A nanobody against a ResA-related thiol:disulfide oxidoreductase from Brachybacterium

The surface covered by the nanobody in this study consisted of two helical stretches and the loops around them, with acidic side chains lying beside nonpolar ones. It belonged to a ResA-related thiol:disulfide oxidoreductase from Brachybacterium, and the sequence used may represent only one domain of that protein.

Target sequence: MEIPPEVRAAPLEVRGTTYSGDDFDSAALRGAPLVINVWYASCPPCRVEAPALKAVHADYGPPGVEFVGVNTRDKAGPAAAFEETFGITYPSIPDPDGAVIASMDGSVSPNAVPTTLILDAEGRVAARITNAADQSTLESLLDAVLEEGA

Starting nanobody sequence: QVQLVESGGGLVQAGGSLRLACIASGRISPRYTVAWFRQAPGKEREFVAAIQLYRDITYYGESVKGRFTISRDNAKNTVYLQMNRLKPEDTAVYFCAAGKGLGAPRDTDLDYPFWGQGTQVTVSS

On the target, one helix contributed Ala58, Asp59 and Tyr60, and the other Asp143, Leu146 and Glu147. Around them lay the loop segments Gly31 to Pro33 and Gly61 to Val65, along with Ala121 and the end of the chain at Gly149 and Ala150. The binder was a single antibody domain of 125 residues, numbered here sequentially, with three binding loops called CDR1, CDR2 and CDR3.

All structures and outcomes described here were computed, and none was measured in an experiment. Each step applied one or more substitutions to the working design, meaning the best design so far, and was judged against it. The starting nanobody could not be placed on the target with confidence.

The binder bearing Ile57→Asp was predicted to underperform the working design. The substitution replaced a branched hydrocarbon in CDR2 with a short, negatively charged side chain. Neither version had a reliable binding position, so no contact could explain the decline, and Ile57 stayed.

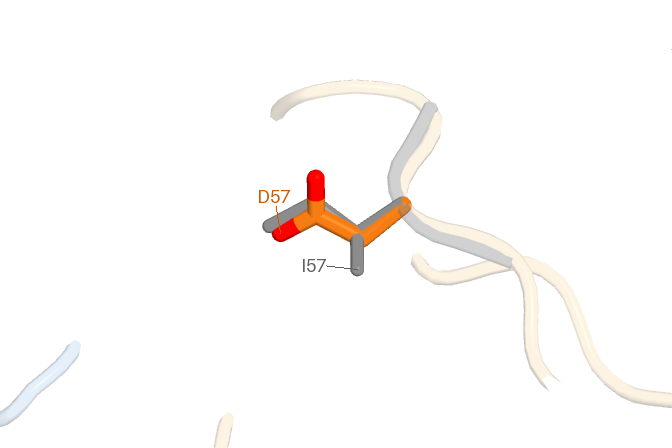
Binder Ile57→Asp, with the old binder laid onto the new pose and no target residue near enough to draw; close-ups show the old side chain in gray, the new one in orange and target residues in blue. Each close-up shows one of several predicted models, with close polar atoms joined by dashes; the text follows the consensus of the predictions, so the two can differ.

Gly103→Met was evaluated for its effect on binding, and the prediction was unfavorable. Methionine added bulk to the binder's CDR3 and removed some of the backbone freedom that glycine allows. Either might have mattered, but the complex was uncertain both before and after. The glycine was kept.

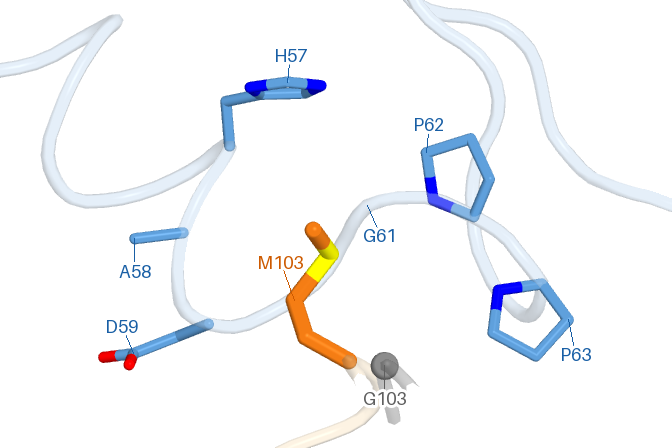
Binder Gly103→Met, shown with target His57 to Asp59 and Gly61 to Pro63.

With Arg31→Trp, the computed affinity was lower than that of the working design. A flexible, positively charged side chain in the binder's CDR1 had given way to a rigid aromatic one. Again there were no trustworthy contacts to compare, and the starting sequence remained the working design.

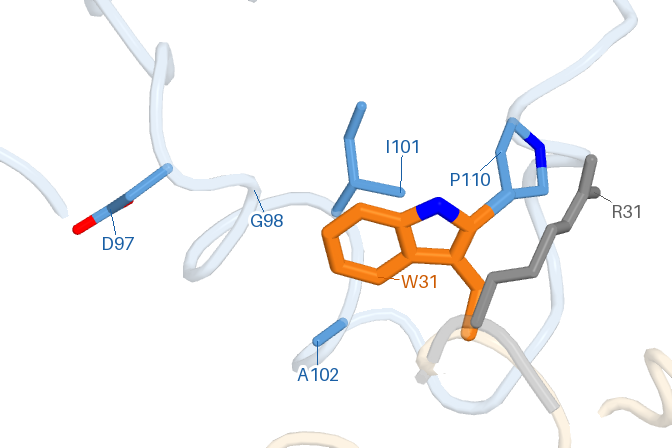
Binder Arg31→Trp, with the old binder laid onto the new pose, shown with target Asp97, Gly98, Ile101, Ala102 and Pro110.

When Leu102→Met was made, predicted recognition of the target improved. The nanobody now took up a defined position, in which Met102 of CDR3 formed a backbone-to-backbone hydrogen bond with target Asp59 and rested against target Tyr60, Gly64 and Leu146. Leucine and methionine are both nonpolar and similar in size, but methionine is unbranched and more flexible, which probably helped it fit a site bordered by both helices. Met102 was carried forward.

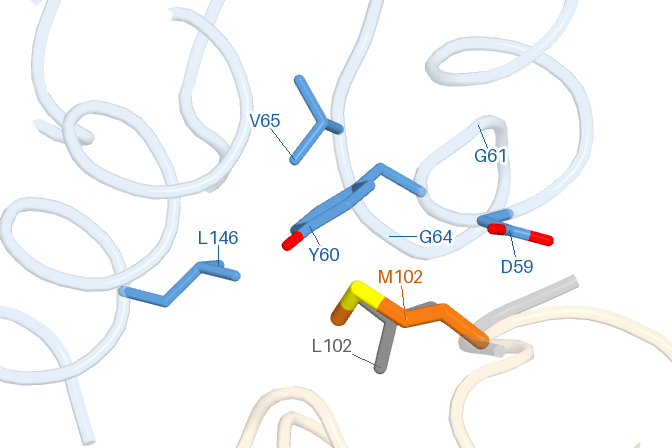
Binder Leu102→Met, shown with target Asp59, Tyr60, Gly61, Gly64, Val65 and Leu146.

The binder bearing Ser29→Lys outperformed the working design in the prediction. Ser29, in CDR1, had only grazed target Glu147, whereas the lysine formed a salt bridge with target Asp143. Elsewhere, binder Tyr54 gained a contact with target Ala150. A long, positively charged side chain appeared to suit this acidic helix better than a short, neutral one, and Lys29 joined the working design.

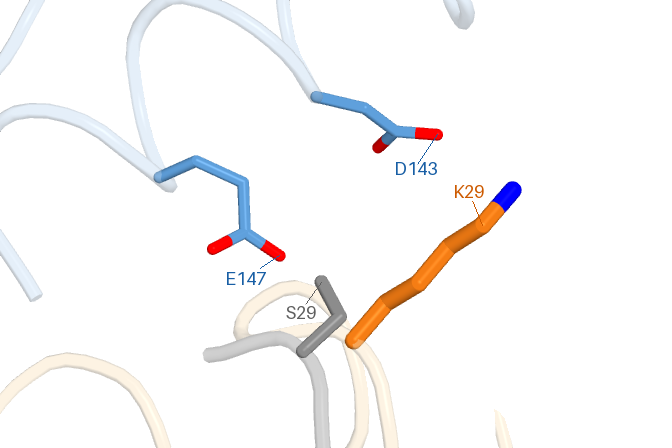
Binder Ser29→Lys, shown with target Asp143 and Glu147.

Gly101→Ser + Gly103→Ser was assessed next, and its computed effect on binding was unfavorable. In CDR3, Ser101 brushed target Ala58 and Asp59, much as the glycine had brushed Asp59. Binder position 103 exchanged faint contact with target Pro62 and Pro63 for a hydrogen bond to the backbone of target Ala58 and packing against Gly61. However, the salt bridge from binder Lys29 to target Asp143 was lost, suggesting that a local gain had come at the expense of the fit elsewhere. Neither serine could be blamed individually, and the pair was set aside.

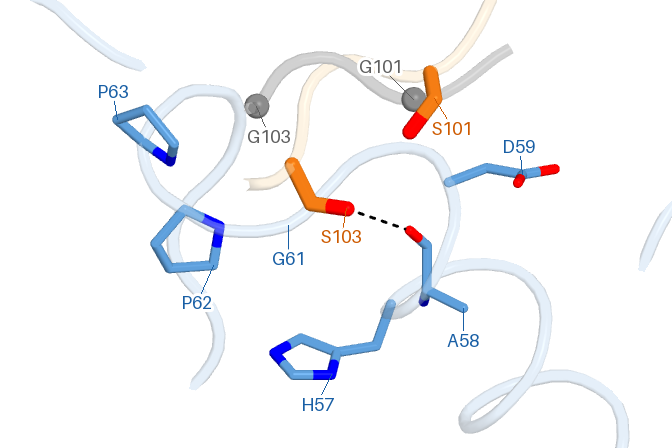
Binder Gly101→Ser + Gly103→Ser, shown with target His57 to Asp59 and Gly61 to Pro63.

With Arg55→Lys, predicted affinity was neither clearly raised nor lowered. Arg55, in CDR2, had donated a hydrogen bond to the backbone of target Gly31, while the shorter lysine kept the positive charge but only skimmed target Gly31 and Gly149. That hydrogen bond therefore seemed to contribute little. The working design retained Arg55.

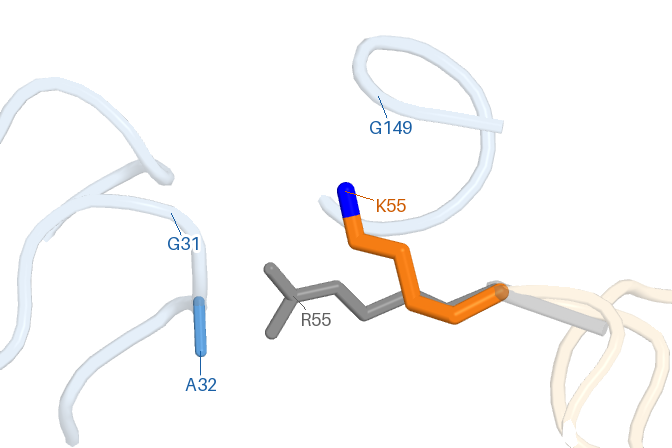
Binder Arg55→Lys, shown with target Gly31, Ala32 and Gly149.

When Tyr54→Lys + Gly101→Ala was made, modelled recognition deteriorated sharply. Tyr54 of CDR2 had lain against target Pro33, Leu146, Gly149 and Ala150, and Gly101 of CDR3 had made only marginal contact with target Asp59. The variant no longer had a dependable position on the target. Replacing a broad ring with a charged chain on a largely nonpolar patch was a plausible cause, although the alanine may have contributed. Both substitutions were dropped.

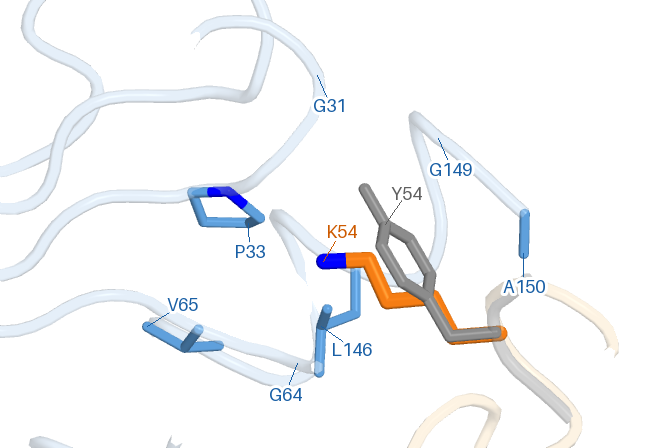
Binder Tyr54→Lys, with the variant laid onto the earlier design's pose, shown with target residues including Pro33, Leu146, Gly149 and Ala150.

The binder bearing Arg27→Tyr + Ile57→Ala was predicted to fall far short of the working design. Arg27 of CDR1 had formed a salt bridge with target Glu147, and Ile57 of CDR2 had leaned on target Pro63. Tyrosine lacks the charge for the first interaction and alanine offers much less surface for the second, so either loss could have been why the variant found no clear binding position. Arg27 and Ile57 were kept.

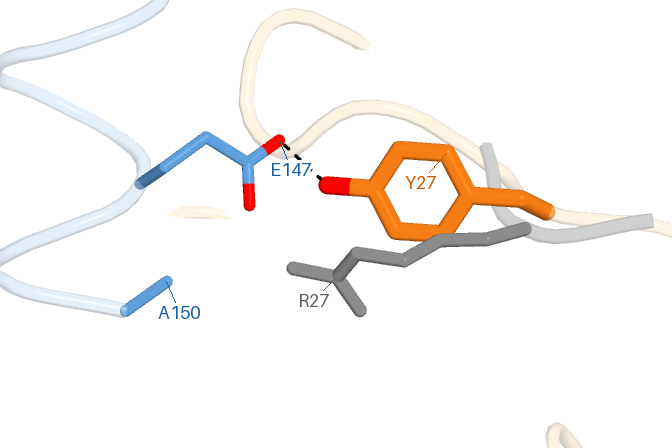
Binder Arg27→Tyr, shown with target Glu147 and Ala150.

Tyr54→Gln + Met102→Trp was evaluated, and the prediction for binding was strongly unfavorable. Binder Tyr54 and Met102 had both touched target Leu146, the first alongside Pro33 and the second alongside Tyr60. After the change the complex could not be modelled with confidence. Glutamine may have offered too little nonpolar surface, and tryptophan may have been too bulky for the space that methionine filled, but the two effects were not separated. Neither substitution was adopted.

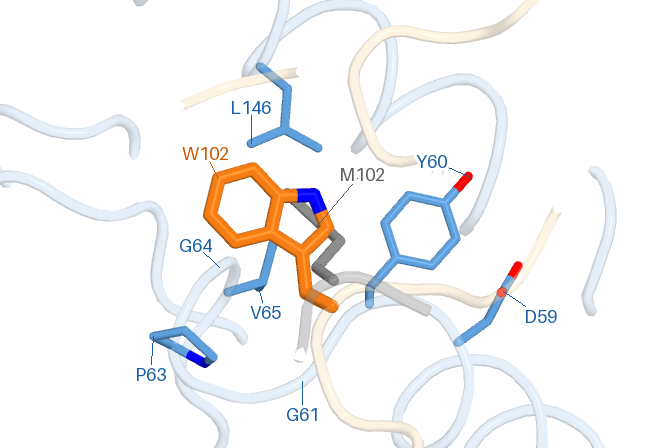
Binder Met102→Trp, shown with target residues including Asp59, Tyr60, Gly64 and Leu146.

With Lys100→Thr + Arg106→Tyr, expected affinity fell far below that of the working design. In CDR3, Lys100 had rested against target Asp59, while Arg106 had no consistent partner on the target. The variant's placement was uncertain. Removing two positive charges from a loop facing an acidic residue might have weakened the attraction, or the new side chains might have reshaped the loop. The working design was unchanged.

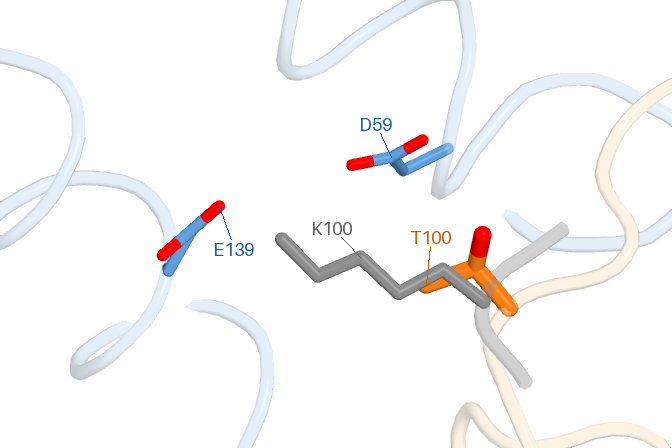
Binder Lys100→Thr, with the variant laid onto the earlier design's pose, shown with target Asp59 and Glu139.

When Lys100→Arg + Arg106→Gly was made, predicted recognition again deteriorated greatly. Arginine preserved the charge at the binder position that had touched target Asp59, yet no reliable complex emerged, so a positive charge there was not sufficient. This step and the preceding one both removed binder Arg106, hinting that it mattered despite lacking a steady contact. A specific need for lysine at position 100 would have fitted the results equally well. Both original residues stayed.

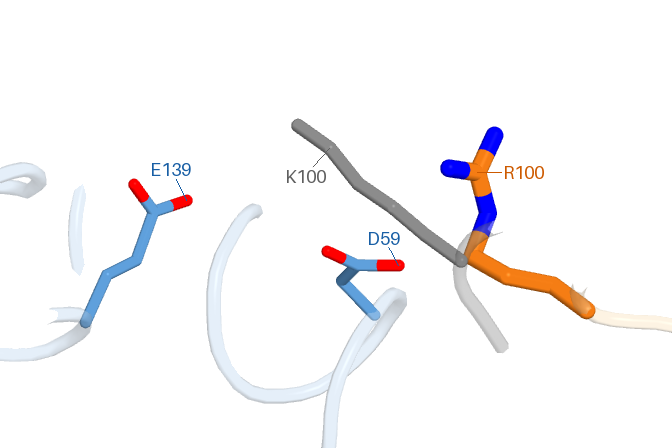
Binder Lys100→Arg, shown with target Asp59 and Glu139.

The binder bearing Pro30→Lys + Gly101→Ser was predicted to outperform the working design by a wide margin. Pro30 of CDR1 had sat against target Leu146, Glu147 and Ala150. Lys30 still lay against Glu147 and now hydrogen-bonded to it through its own backbone, while also forming hydrogen bonds to the backbone of target Gly149 and Ala150. Binder Tyr54 gained a hydrogen bond to the backbone of target Gly31. Ser101, like the glycine before it, made only slight contact around target Asp59.

Proline has no backbone NH, whereas lysine can donate hydrogen bonds from both backbone and side chain, which plausibly suited the acceptors at the end of this target helix. The contacts thus pointed toward position 30, but neither substitution was tested alone and the gain belonged to the pair. Both were carried forward.

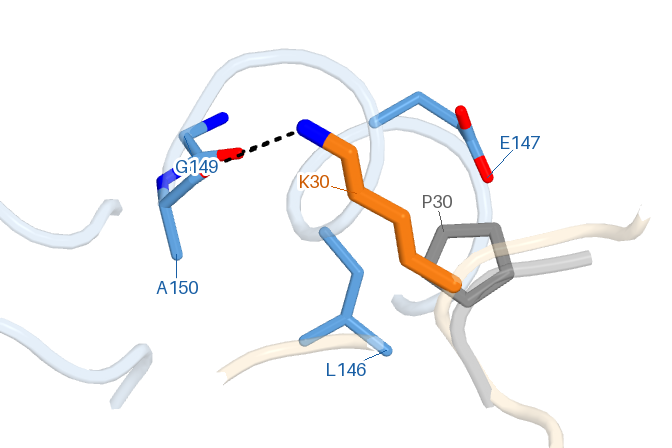
Binder Pro30→Lys, shown with target Leu146, Glu147, Gly149 and Ala150.

Tyr54→Asp + Ser101→Thr was assessed, and its computed effect on binding was very unfavorable. Binder Tyr54 had combined its hydrogen bond to target Gly31 with packing against Pro33, Leu146, Gly149 and Ala150, while binder Ser101 had just reached target Ala58 and Asp59. The variant lacked a well-defined position. A short, negative aspartate was probably a poor replacement for the ring, though the branched threonine might also have disturbed CDR3. The pair was discarded.

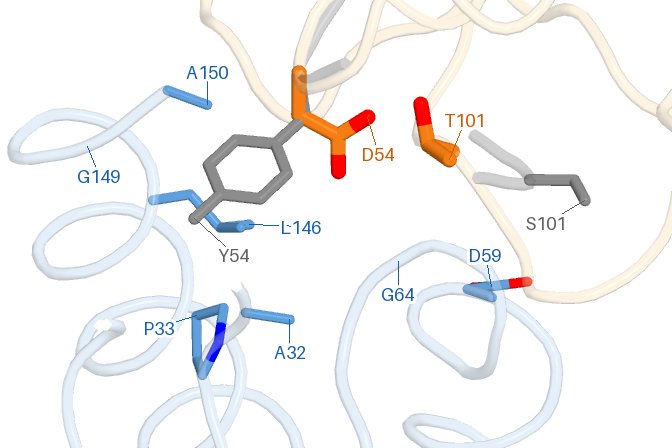
Binder Tyr54→Asp + Ser101→Thr, with the variant laid onto the earlier design's pose, shown with target residues including Pro33, Asp59, Leu146, Gly149 and Ala150.

With Lys30→Tyr, predicted affinity was greatly lowered. Binder Lys30 had been hydrogen-bonded to target Glu147, Gly149 and Ala150, and replacing it was enough to leave the whole complex uncertain. Tyrosine also has a backbone NH, so that group alone did not account for the value of lysine. Since the compact proline had allowed a defined complex, the bulk of the aromatic ring probably added to the cost of losing the charged amine. Lys30 was retained.

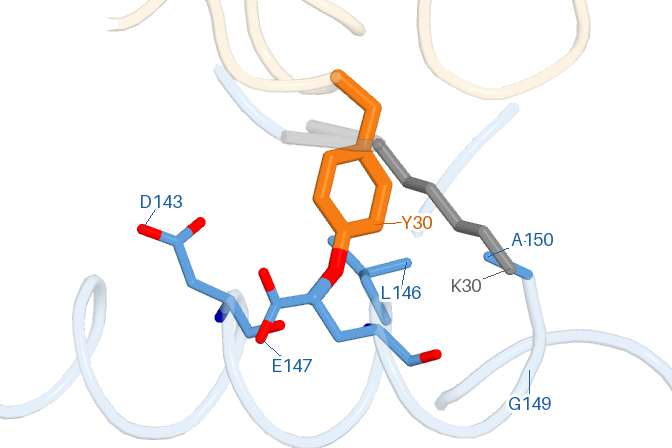
Binder Lys30→Tyr, shown with target Asp143, Leu146, Glu147, Gly149 and Ala150.

The best design overall carried Ser29→Lys + Pro30→Lys + Gly101→Ser + Leu102→Met. It was predicted to bind far better than the starting nanobody, and its interface was modelled with confidence.

Final nanobody sequence: QVQLVESGGGLVQAGGSLRLACIASGRIKKRYTVAWFRQAPGKEREFVAAIQLYRDITYYGESVKGRFTISRDNAKNTVYLQMNRLKPEDTAVYFCAAGKSMGAPRDTDLDYPFWGQGTQVTVSS

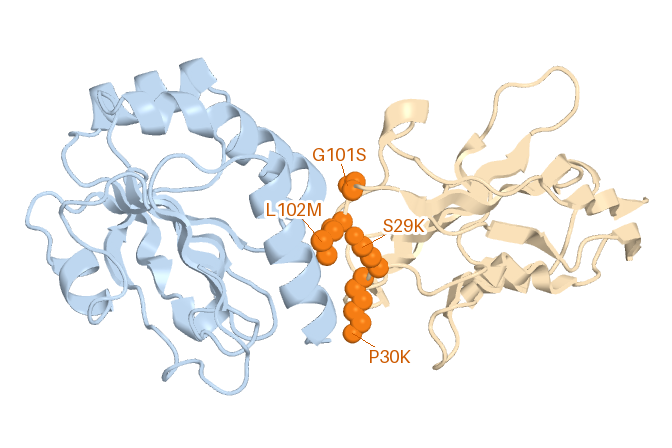
The whole final complex, with the target in pale blue, the binder in pale orange and the side chains that differ from the start as orange spheres.

Against this target, the predictions favored a nonpolar center flanked by positive charge. At the center, binder position 102 was best served by a flexible methionine against target Tyr60, Gly64 and Leu146, and position 54 by a tyrosine spanning target Pro33, Leu146 and the chain end. Binder Ile57 extended this packing to target Pro63.

On one flank, the predictions favored a basic CDR1, with Arg27 paired to target Glu147, Lys29 paired to target Asp143, Lys30 bonded to the end of the target chain, and Arg31 against target Tyr60 and Asp143. On the other, binder Lys100 and Arg106 met target Asp59, and in the final model Arg106 formed a salt bridge with it and a hydrogen bond to the backbone of target Ala58. Binder position 55 accepted either arginine or lysine, and the better designs had glycine or serine at 101 and glycine at 103.

The single substitutions that the predictions disfavored were tyrosine at binder position 30 and, in the starting sequence, tryptophan at 31, aspartate at 57 and methionine at 103. On the less specific evidence of paired substitutions, they also argued against trading the ring at 54 for a charged or polar chain, enlarging the side chain at 102, or stripping positive charge from the loops that faced the target's acidic residues.